Biochemist: The target is PilT protein domain protein, from Micrococcales.
Target sequence: MNESKSPTPVERRGYLVDNSVLQKLSRSANIQRRFAEITNTYPIYTCPPQVLEYCWSARNPAEYAELRRDMDLYTPAGIAPEQSAILDIHQALWDKGLMRGAGNADVLIAAYALANDLTLLTADHDFEHIQRALGHGILRQEYVAEQSDPPG
Starting binder, a 78-residue minibinder: MSEKLNEKDKERQLRIYTKMFEWVFVNETGVDKDSPEFQEAKKKFEEKLRKSDKLTVDAIIEAIEKYIKRFKEKKAEE

Modelled complex:
């Protein structure tokens, strides 16, 4: 019996990172700690809408190349969501009157998290509207506050 | 279970921690990330992490803070 076998990386459900985490990381000790904890234990994934937004912040071609290389630190999510799955998220938002609480990029990012069975790591509240629209237990997300709560 | 850590996973983690160091360090100090003085600090940080047998979150955060403090103290002496 080979007791040295570990679960495959696929069995450790990873995190899909939203740019709000990366944007706030440099100035937030709370986000720094949580990001390091996740990095130490789980794979961190990216997806095309998130990567596009990240790289769009470039001010010149050399910076664009650098930002693109930054995304090579992480694992691309391997499953693209179907068009119908994306539109089902929109439908859920419409049905609950929450369309103004989530943008199209957020919907796409959430669709990638669902398609790849990932937990969405975010430092803003826009994904909470999507989570509410879909119903409890559908979209797994972790909100990381820029400032930690005071000690209880 | 005593399976050795995957070298690819360790290298990926190290690169992520080093990038986190860069982001935090540049934000805290305002240094030009392309400057020789920052590149030297980044290299030393990466070497310290490579030599560590076990990296805890506390150790990583403390190392980042330590290197920033040292840089700020050196700059204040100039």
């Amino acid at each position: 019996m080979n007791e040295s076998k570990s679960p495959t990386p696929v069995e450790r459900r990873g995190y899909l990172v939203d740019n709000s985490v990366l944007q706030k990381l440099s100035r937030s000790a709370n986000i720094q700690r949580r990001f390091a904890e996740i990095t130490n234990t789980y794979p961190i994934y990216t997806c095309p809408p998130q990567v596009l937004e990240y790289c769009w912040s470039a001010r010149n071609p050399a910076e664009y190349a650098e930002l693109r290389r930054d995304m090579d630190l992480y694992t691309p999510a391997g499953i693209a969501p179907e068009q119908s799955a994306i539109l089902d998220i929109h439908q859920a938002l419409w049905d609950k009157g929450l369309m103004r609480g989530a943008g199209n990029a957020d919907v796409l990012i959430a669709a990638y998290a669902l398609a790849n069975d990932l937990t969405l790591l975010t430092a803003d509240h826009d994904f909470e509207h999507i989570q509410r629209a879909l119903g409890h237990g559908i979209l797994r997300q972790e909100y990381v506050a820029e400032q930690s709560d005071p000690p209880g | 279970m005593s399976e050795k850590l995957n070298e690819k996973d360790k290298e990926r983690q190290l690169r992520i921690y080093t990038k986190m160091f860069e982001w935090v360090f540049v934000n805290e100090t305002g240094v030009d990330k392309d400057s020789p003085e920052f590149q030297e600090a980044k290299k030393k940080f990466e070497e310290k992490l490579r030599k560590s047998d076990k990296l805890t979150v506390d150790a990583i955060i403390e190392a980042i803070e330590k290197y920033i403090k040292r840089f700020k103290e050196k700059k204040a002496e100039e």
Every structure here is predicted, and every binding label is computed from those predicted interfaces; nothing has been measured. The first candidate carries I16F/L55V/V57F, with position 16 in helix 1, 55 in a loop and 57 in helix 3. How does it fare?

Structural biologist: It is predicted to bind much worse than the starting design, so none of the three swaps is kept. I16 packs on the target's F35, T39 and Y74; F16 keeps F35, picks up A36 and loses the other two. F57 still packs on R33 and A36 but trades E37 for Q32. Nearby, the binder's Y17 loses its packing on T39 and its hydrogen bond to the backbone of N40. Two larger aromatic side chains may crowd this surface, but the swaps came together, so the blame can't be divided.

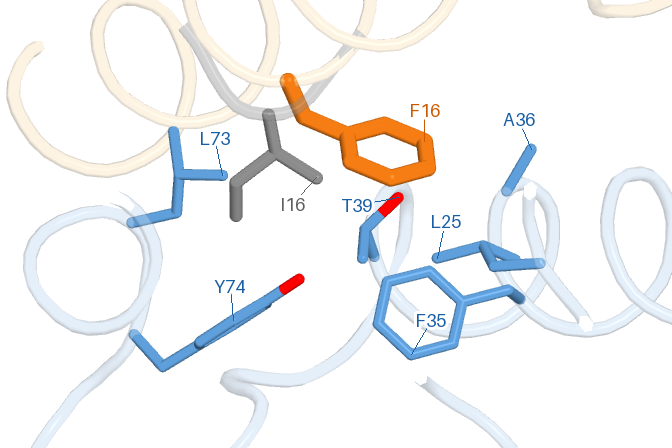
I16F beside the target's F35, A36, T39 and Y74, with the old side chain in gray, the new one in orange and target residues in blue. These views use one predicted model apiece and draw its polar contacts as dashes; the discussion ignores those that don't recur across predictions.

Biochemist: Next is a single swap in helix 3, D58G. What happens when that side chain is removed?

Structural biologist: Computed binding goes down, and D58 stays. In the working design, still the starting one, D58 forms a salt bridge with the target's R33, while G58 has no steady contact. The binder's I16 also loses F35, and Y17 again loses T39 and the backbone of N40, though Q13 gains a hydrogen bond to N40. The likeliest reason is the loss of a negative charge that was paired with a positive one.

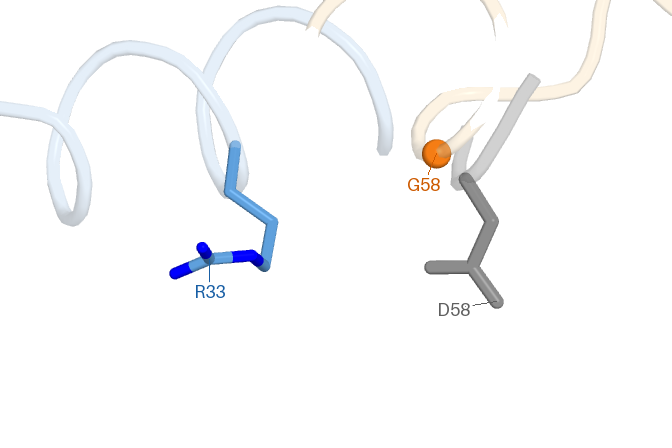
D58G, shown with the target's R33.

Biochemist: The third candidate is M1Q/E3Q/I16K. Position 1 is in the loop at the start of the chain; 3 and 16 are in helix 1. Does lysine suit position 16?

Structural biologist: This candidate is predicted to bind worse, so the working design stands. Residues 1 and 3 have no steady target contact before or after, which draws attention to position 16. There, I16 packs on F35, T39 and Y74, whereas K16 packs on L73 and Y74. Y17's hydrogen bond to the backbone of N40 disappears too. A charged side chain probably suits this greasy spot less well than isoleucine, although I16K was not tried alone.

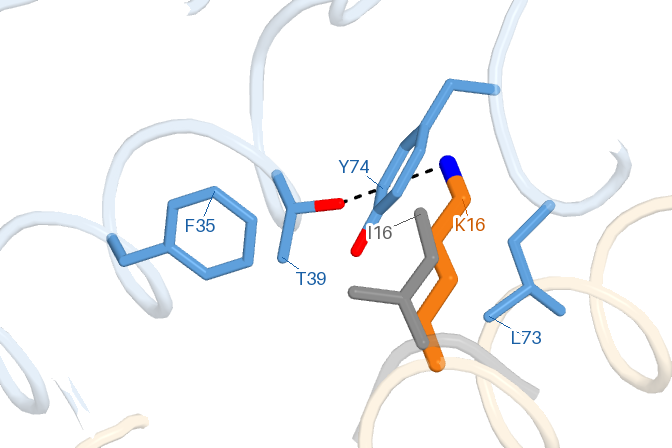
I16K, with the target's F35, T39, L73 and Y74.

Biochemist: Now L55I alone, in the loop before helix 3. Does the shape of the side chain matter there?

Structural biologist: Hardly, by these predictions: computed binding is about the same, and L55 is kept. Leucine and isoleucine both make only marginal contact with the target's N40. They are also similar in size and greasiness, which fits the flat result.

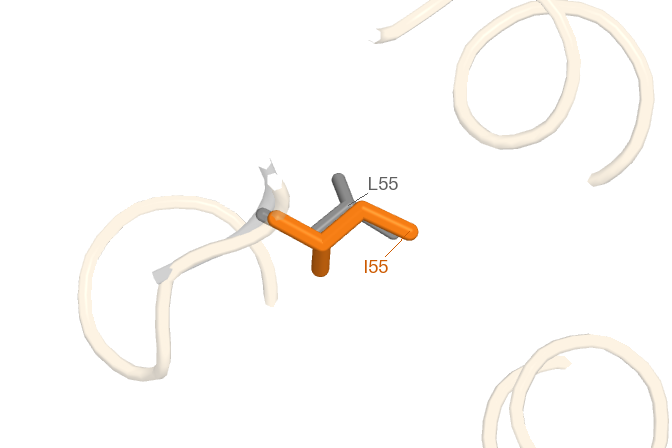
L55I in the binder's loop, where no target residue is close enough to be drawn.

Biochemist: V24Q puts a polar side chain in helix 1. The target has a glutamine of its own nearby, Q32. Do the two get along?

Structural biologist: They do pair up, yet the candidate is predicted to bind much worse, and V24 remains. V24 packs on Q32; Q24 forms a hydrogen bond with it instead. Around it, the binder's M20 moves from L25 to F35, W23 loses L22, and K19 loses its salt bridge with E66, while K33 gains packing on E66. One new hydrogen bond apparently doesn't repay the loss of a small, greasy side chain.

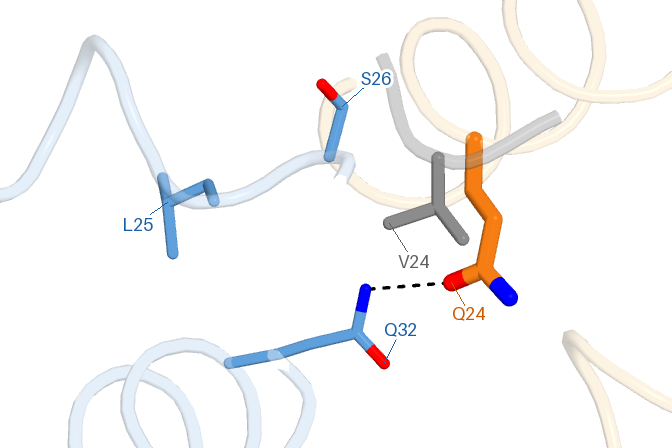
V24Q, with the target's L25, S26 and Q32.

Biochemist: Q13R also sits in helix 1. What does swapping glutamine for a longer, charged side chain do?

Structural biologist: Computed binding goes up, so R13 joins the working design. Q13 packs on T39 and hydrogen-bonds to the backbone of T39 and N40. R13 packs on both residues and hydrogen-bonds to N40 itself. Next door, R12 gains a hydrogen bond to the backbone of T39 and gives up the one to L73. Arginine's greater length may let it pack and hydrogen-bond at once, and because this swap was made alone, the gain belongs to it.

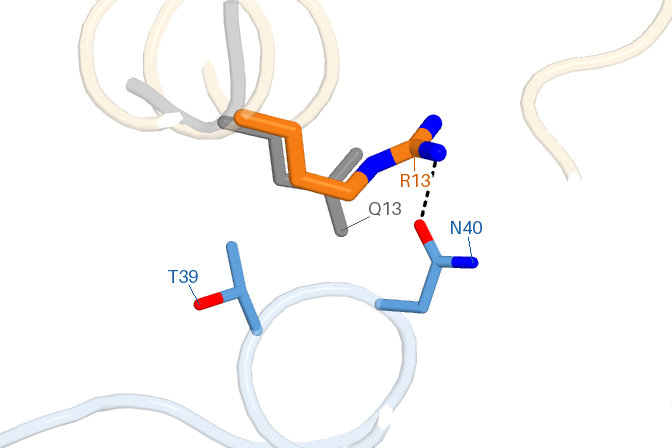
Q13R, with the target's T39 and N40.

Biochemist: Its neighbor comes next: R12L, on the design that now carries R13. Could a greasy residue do the job at 12?

Structural biologist: The swap is computed to be strongly unfavorable, and R12 stays. The arginine's side chain hydrogen-bonds to the backbone of T39. L12 can't do that and only grazes L73. K19 picks up packing on D70, which doesn't make up the difference. Losing a polar side chain that had a hydrogen-bonding partner is the plain explanation.

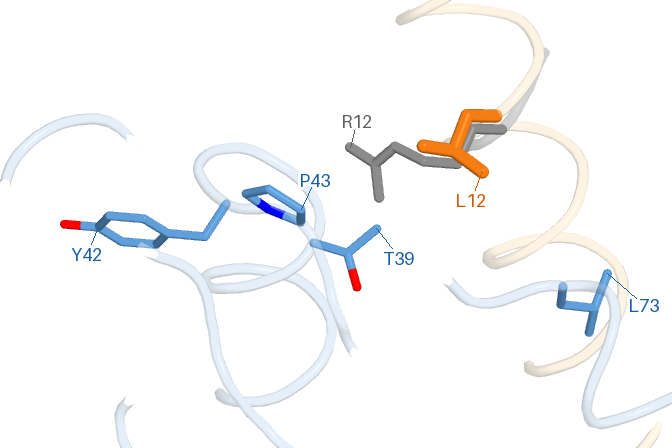
R12L, with the target's T39, Y42, P43 and L73.

Biochemist: Back to helix 3 for V57T. The two side chains are close in size, but threonine is polar. Is that a problem?

Structural biologist: Apparently not. Predicted binding barely moves, and V57 is retained. Valine packs on R33, A36 and E37; T57 keeps R33 and E37, loses A36 and gains a hydrogen bond to N40. The binder's I61 also gains packing on R33. Similar size, with a hydrogen bond in place of some packing, may be why the result is level.

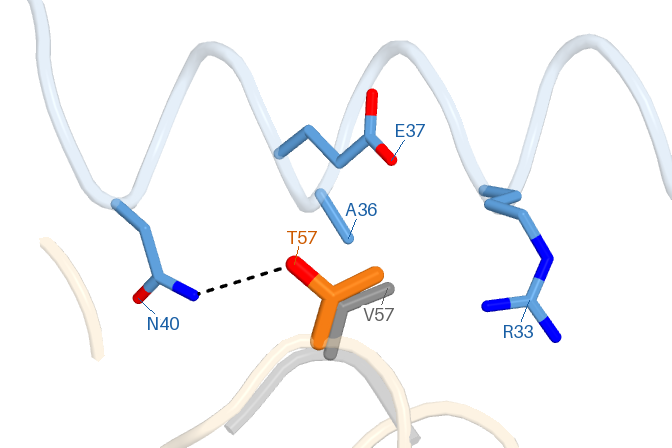
V57T, with the target's R33, A36, E37 and N40.

Biochemist: N27Y, near the end of helix 1, swaps a small polar side chain for a large aromatic one. Any effect?

Structural biologist: No real change in computed binding, so N27 is kept. The asparagine packs on S26 and hydrogen-bonds to its backbone. Y27 loses that hydrogen bond but packs on both S26 and R27. The wider packing may offset the lost bond.

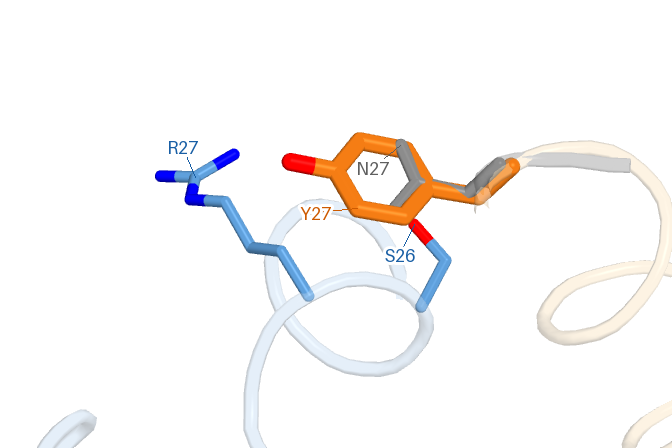
N27Y, with the target's S26 and R27.

Biochemist: V57 again, this time to leucine. V57L is still greasy and only slightly larger. Where does it land?

Structural biologist: Much lower: the candidate is predicted to bind far worse, and valine holds its place. L57 packs on the same three residues as V57, namely R33, A36 and E37. Elsewhere, the hydrogen bond from L55's backbone to N40 is lost, and Y17 gains one to the backbone of A36. Those contacts don't account for so large a drop. Leucine's extra bulk may be the trouble, since similarly sized threonine was tolerated.

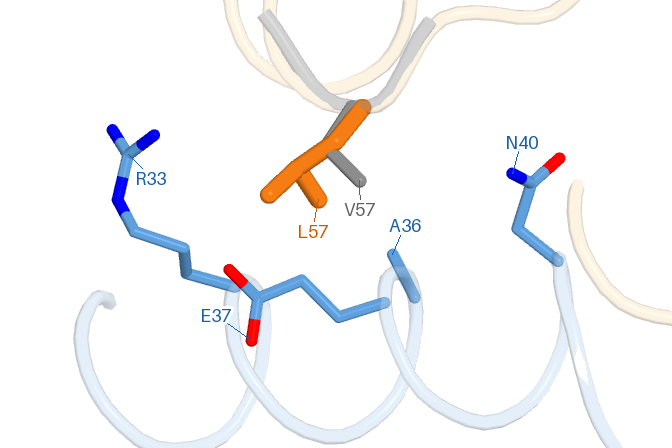
V57L, with the target's R33, A36, E37 and N40.

Biochemist: The next candidate is I16K/M20H/E22A, all in helix 1. E22 lies close to the target's E66, so E22A removes a clash of like charges. Is that enough to help?

Structural biologist: No. This candidate is predicted to bind much worse, and all three swaps are dropped. In the working design, I16 packs on F35, T39 and Y74, and M20 on L25, Q32 and F35. The new side chains are not placed with confidence, so their contacts can't be read. Putting polar or charged groups where two greasy ones sat is a plausible cause, but the three effects can't be separated.

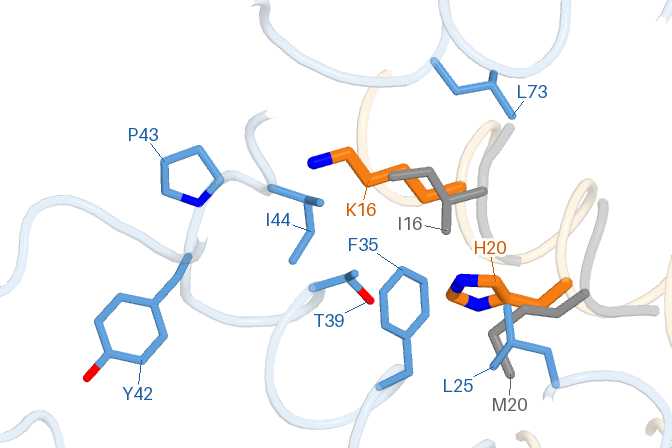
I16K and M20H, with the target's L25, F35, T39, L73 and others nearby.

Biochemist: Then K4N/W23L/I61L. Positions 4 and 23 are in helix 1, and 61 is in helix 3. What does this set do?

Structural biologist: It is predicted to bind better, so all three swaps are carried forward alongside R13. Residue 4 has no steady target contact either way. W23 packs on L22 and L25, while the smaller L23 packs on S26. I61 packs on Q32, and L61 on R33. The contacts don't clearly explain the gain, and no single swap can claim it.

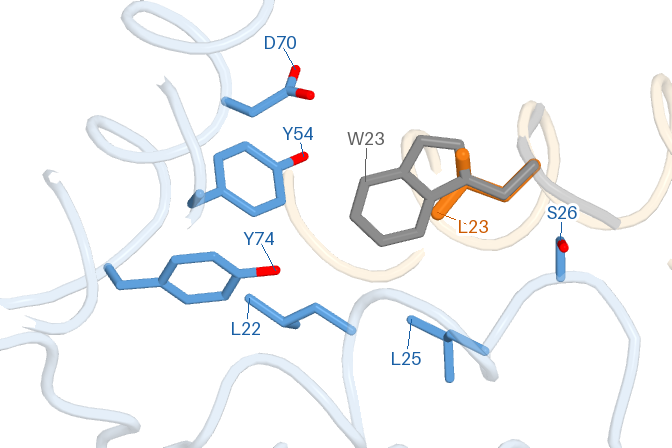
W23L, with the target's L22, L25, S26, Y54, D70 and Y74.

Biochemist: R12L returns, now as R12L/I16V/K33E. Position 33 is in the loop after helix 1. How does this trio do?

Structural biologist: Computed binding goes down sharply, and the working design is unchanged. R12 hydrogen-bonds to the backbone of T39 and Y42; L12 only brushes L73. V16 keeps F35 and T39 but loses Y74. K33 has a salt bridge with E66, and E33 has no steady contact. Hydrogen bonds from R13 to N40 and from Y17 to N40's backbone go as well. R12L was costly by itself, so it probably weighs here, and an acid facing E66 would be expected to repel; the shares remain unknown.

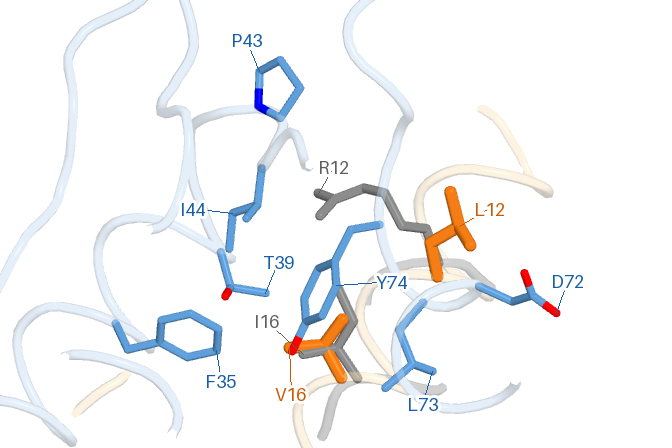
R12L and I16V, with the target's F35, T39, L73, Y74 and others nearby.

Biochemist: Consider R13Y/R15K/L55A: two positions in helix 1 and one in the loop. Can tyrosine replace the arginine at 13?

Structural biologist: Not in this company, it seems: the candidate is predicted to bind worse, and R13, R15 and L55 stay. R13 packs on T39 and N40 and hydrogen-bonds to N40, whereas Y13 packs only on T39. R15's packing on L73 shrinks to a light touch with K15. L55's backbone hydrogen bond to N40 is lost, though K54 gains one to the backbone of N40. V57 shifts its packing from R33 to N40. Weaker contact with N40 at position 13 may contribute, but it isn't isolated.

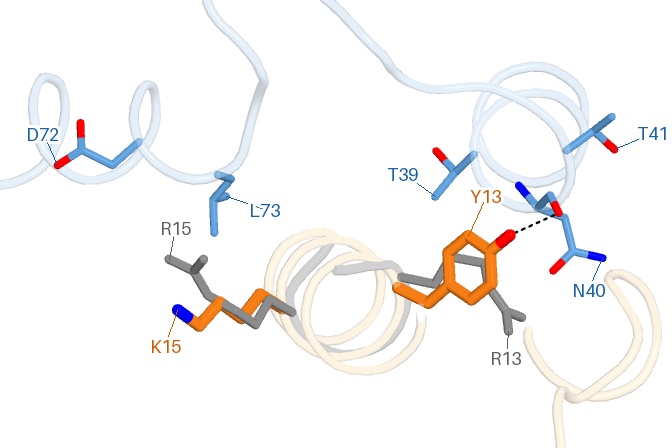
R13Y and R15K, with the target's T39, N40, T41, D72 and L73.

Biochemist: Y17H, again in helix 1, trades one aromatic ring for a smaller, more polar one. Does position 17 need tyrosine?

Structural biologist: The predictions show no clear need, as computed binding holds steady. Y17 is kept all the same. H17 still packs on A36 and T39 and still hydrogen-bonds to N40, losing only the bond to N40's backbone. R13's hydrogen bond to N40 and R15's packing on L73 also vanish. Histidine is aromatic and can hydrogen-bond too, which may be why it passes.

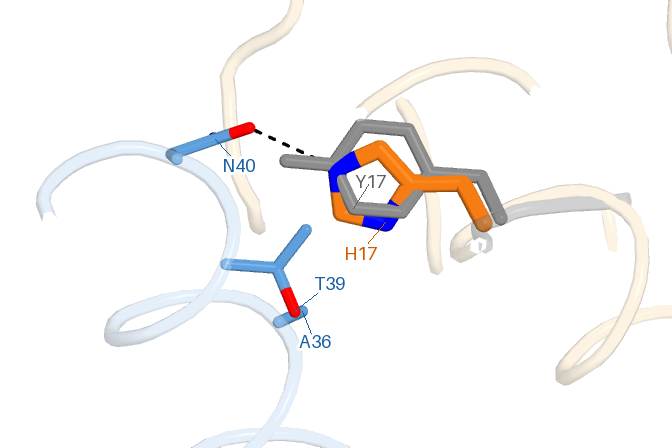
Y17H, with the target's A36, T39 and N40.

Biochemist: K33N leaves the loop position polar but uncharged. Is the salt bridge with E66 essential?

Structural biologist: It doesn't look that way, since predicted binding is about equal; K33 remains. N33 replaces the salt bridge with a hydrogen bond to E66. M20 gains packing on F35, and L23 on L25. A neutral partner that still bonds to E66 seems sufficient.

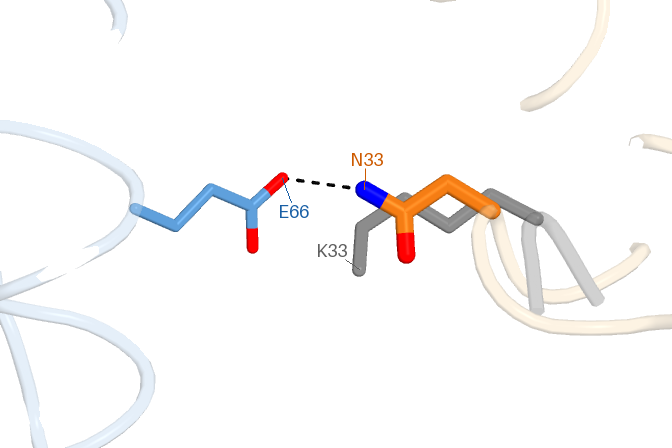
K33N, with the target's E66.

Biochemist: And R13H/R15Y/D58R, which reverses the charge in helix 3 and alters two arginines in helix 1?

Structural biologist: That candidate is predicted to bind far worse, and none of it is kept. H13 still packs on T39 and N40, but its hydrogen bond goes to the backbone of T39 rather than to N40. Y15 merely skims L73, which R15 packs on. D58's salt bridge with R33 is gone, and R58 has no steady contact. L55's backbone bond to N40 is lost, while K19 gains a salt bridge with E66. Placing a positive charge near R33 probably hurts, though the three swaps can't be told apart.

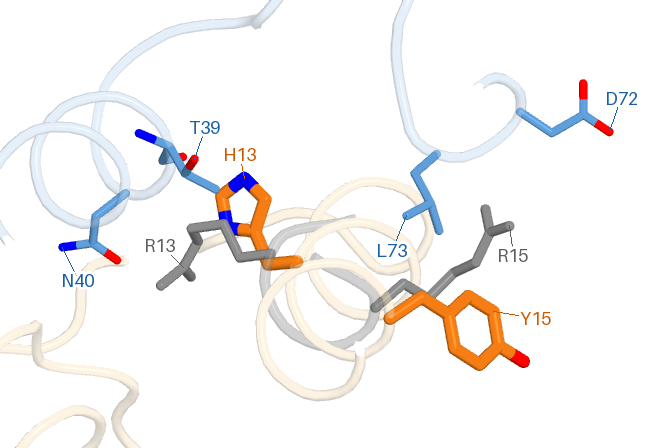
R13H and R15Y, with the target's T39, N40, D72 and L73.

Biochemist: So which design ends up on top?

Structural biologist: The one carrying K4N/Q13R/W23L/I61L, which is predicted to bind better than the starting design.
Final binder sequence: MSENLNEKDKERRLRIYTKMFELVFVNETGVDKDSPEFQEAKKKFEEKLRKSDKLTVDAILEAIEKYIKRFKEKKAEE

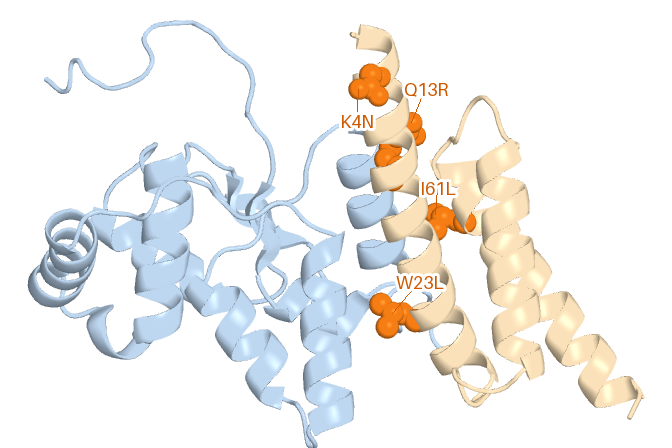
The whole final complex, with the target in pale blue, the binder in pale orange and the side chains that differ from the start as orange spheres.

Biochemist: What, then, does this target want from a binder?

Structural biologist: The predictions favor a helix 1 that mixes hydrogen-bonding and greasy side chains, backed by a few contacts from helix 3. At 12, keep arginine, which reaches the backbone of T39 and Y42; leucine there is computed to be very costly. At 13, arginine is favored over glutamine for its contacts with T39 and N40. Tyrosine and histidine appeared only in losing groups.

At 16, isoleucine against F35, T39 and Y74 is the safest choice. Phenylalanine, lysine and valine all came in losing sets, so none has been judged alone. At 24, a small greasy side chain is favored over glutamine. At 57, choose something compact: valine and threonine are level, leucine is much worse, and phenylalanine fell in a group.

At 58, an acid should face R33, since glycine is predicted to weaken binding and arginine came in a group that did worse still. Position 17 accepts tyrosine or histidine, 27 accepts asparagine or tyrosine, and 55 accepts leucine or isoleucine. Position 33 takes lysine or asparagine opposite E66; an acid there is best avoided, though that rests on a mixed candidate. Leucines at 23 and 61 are favored only as a set with N4.

In short, avoid stripping out side chains that pair with the target, adding bulk at 57, or putting polar groups at 24.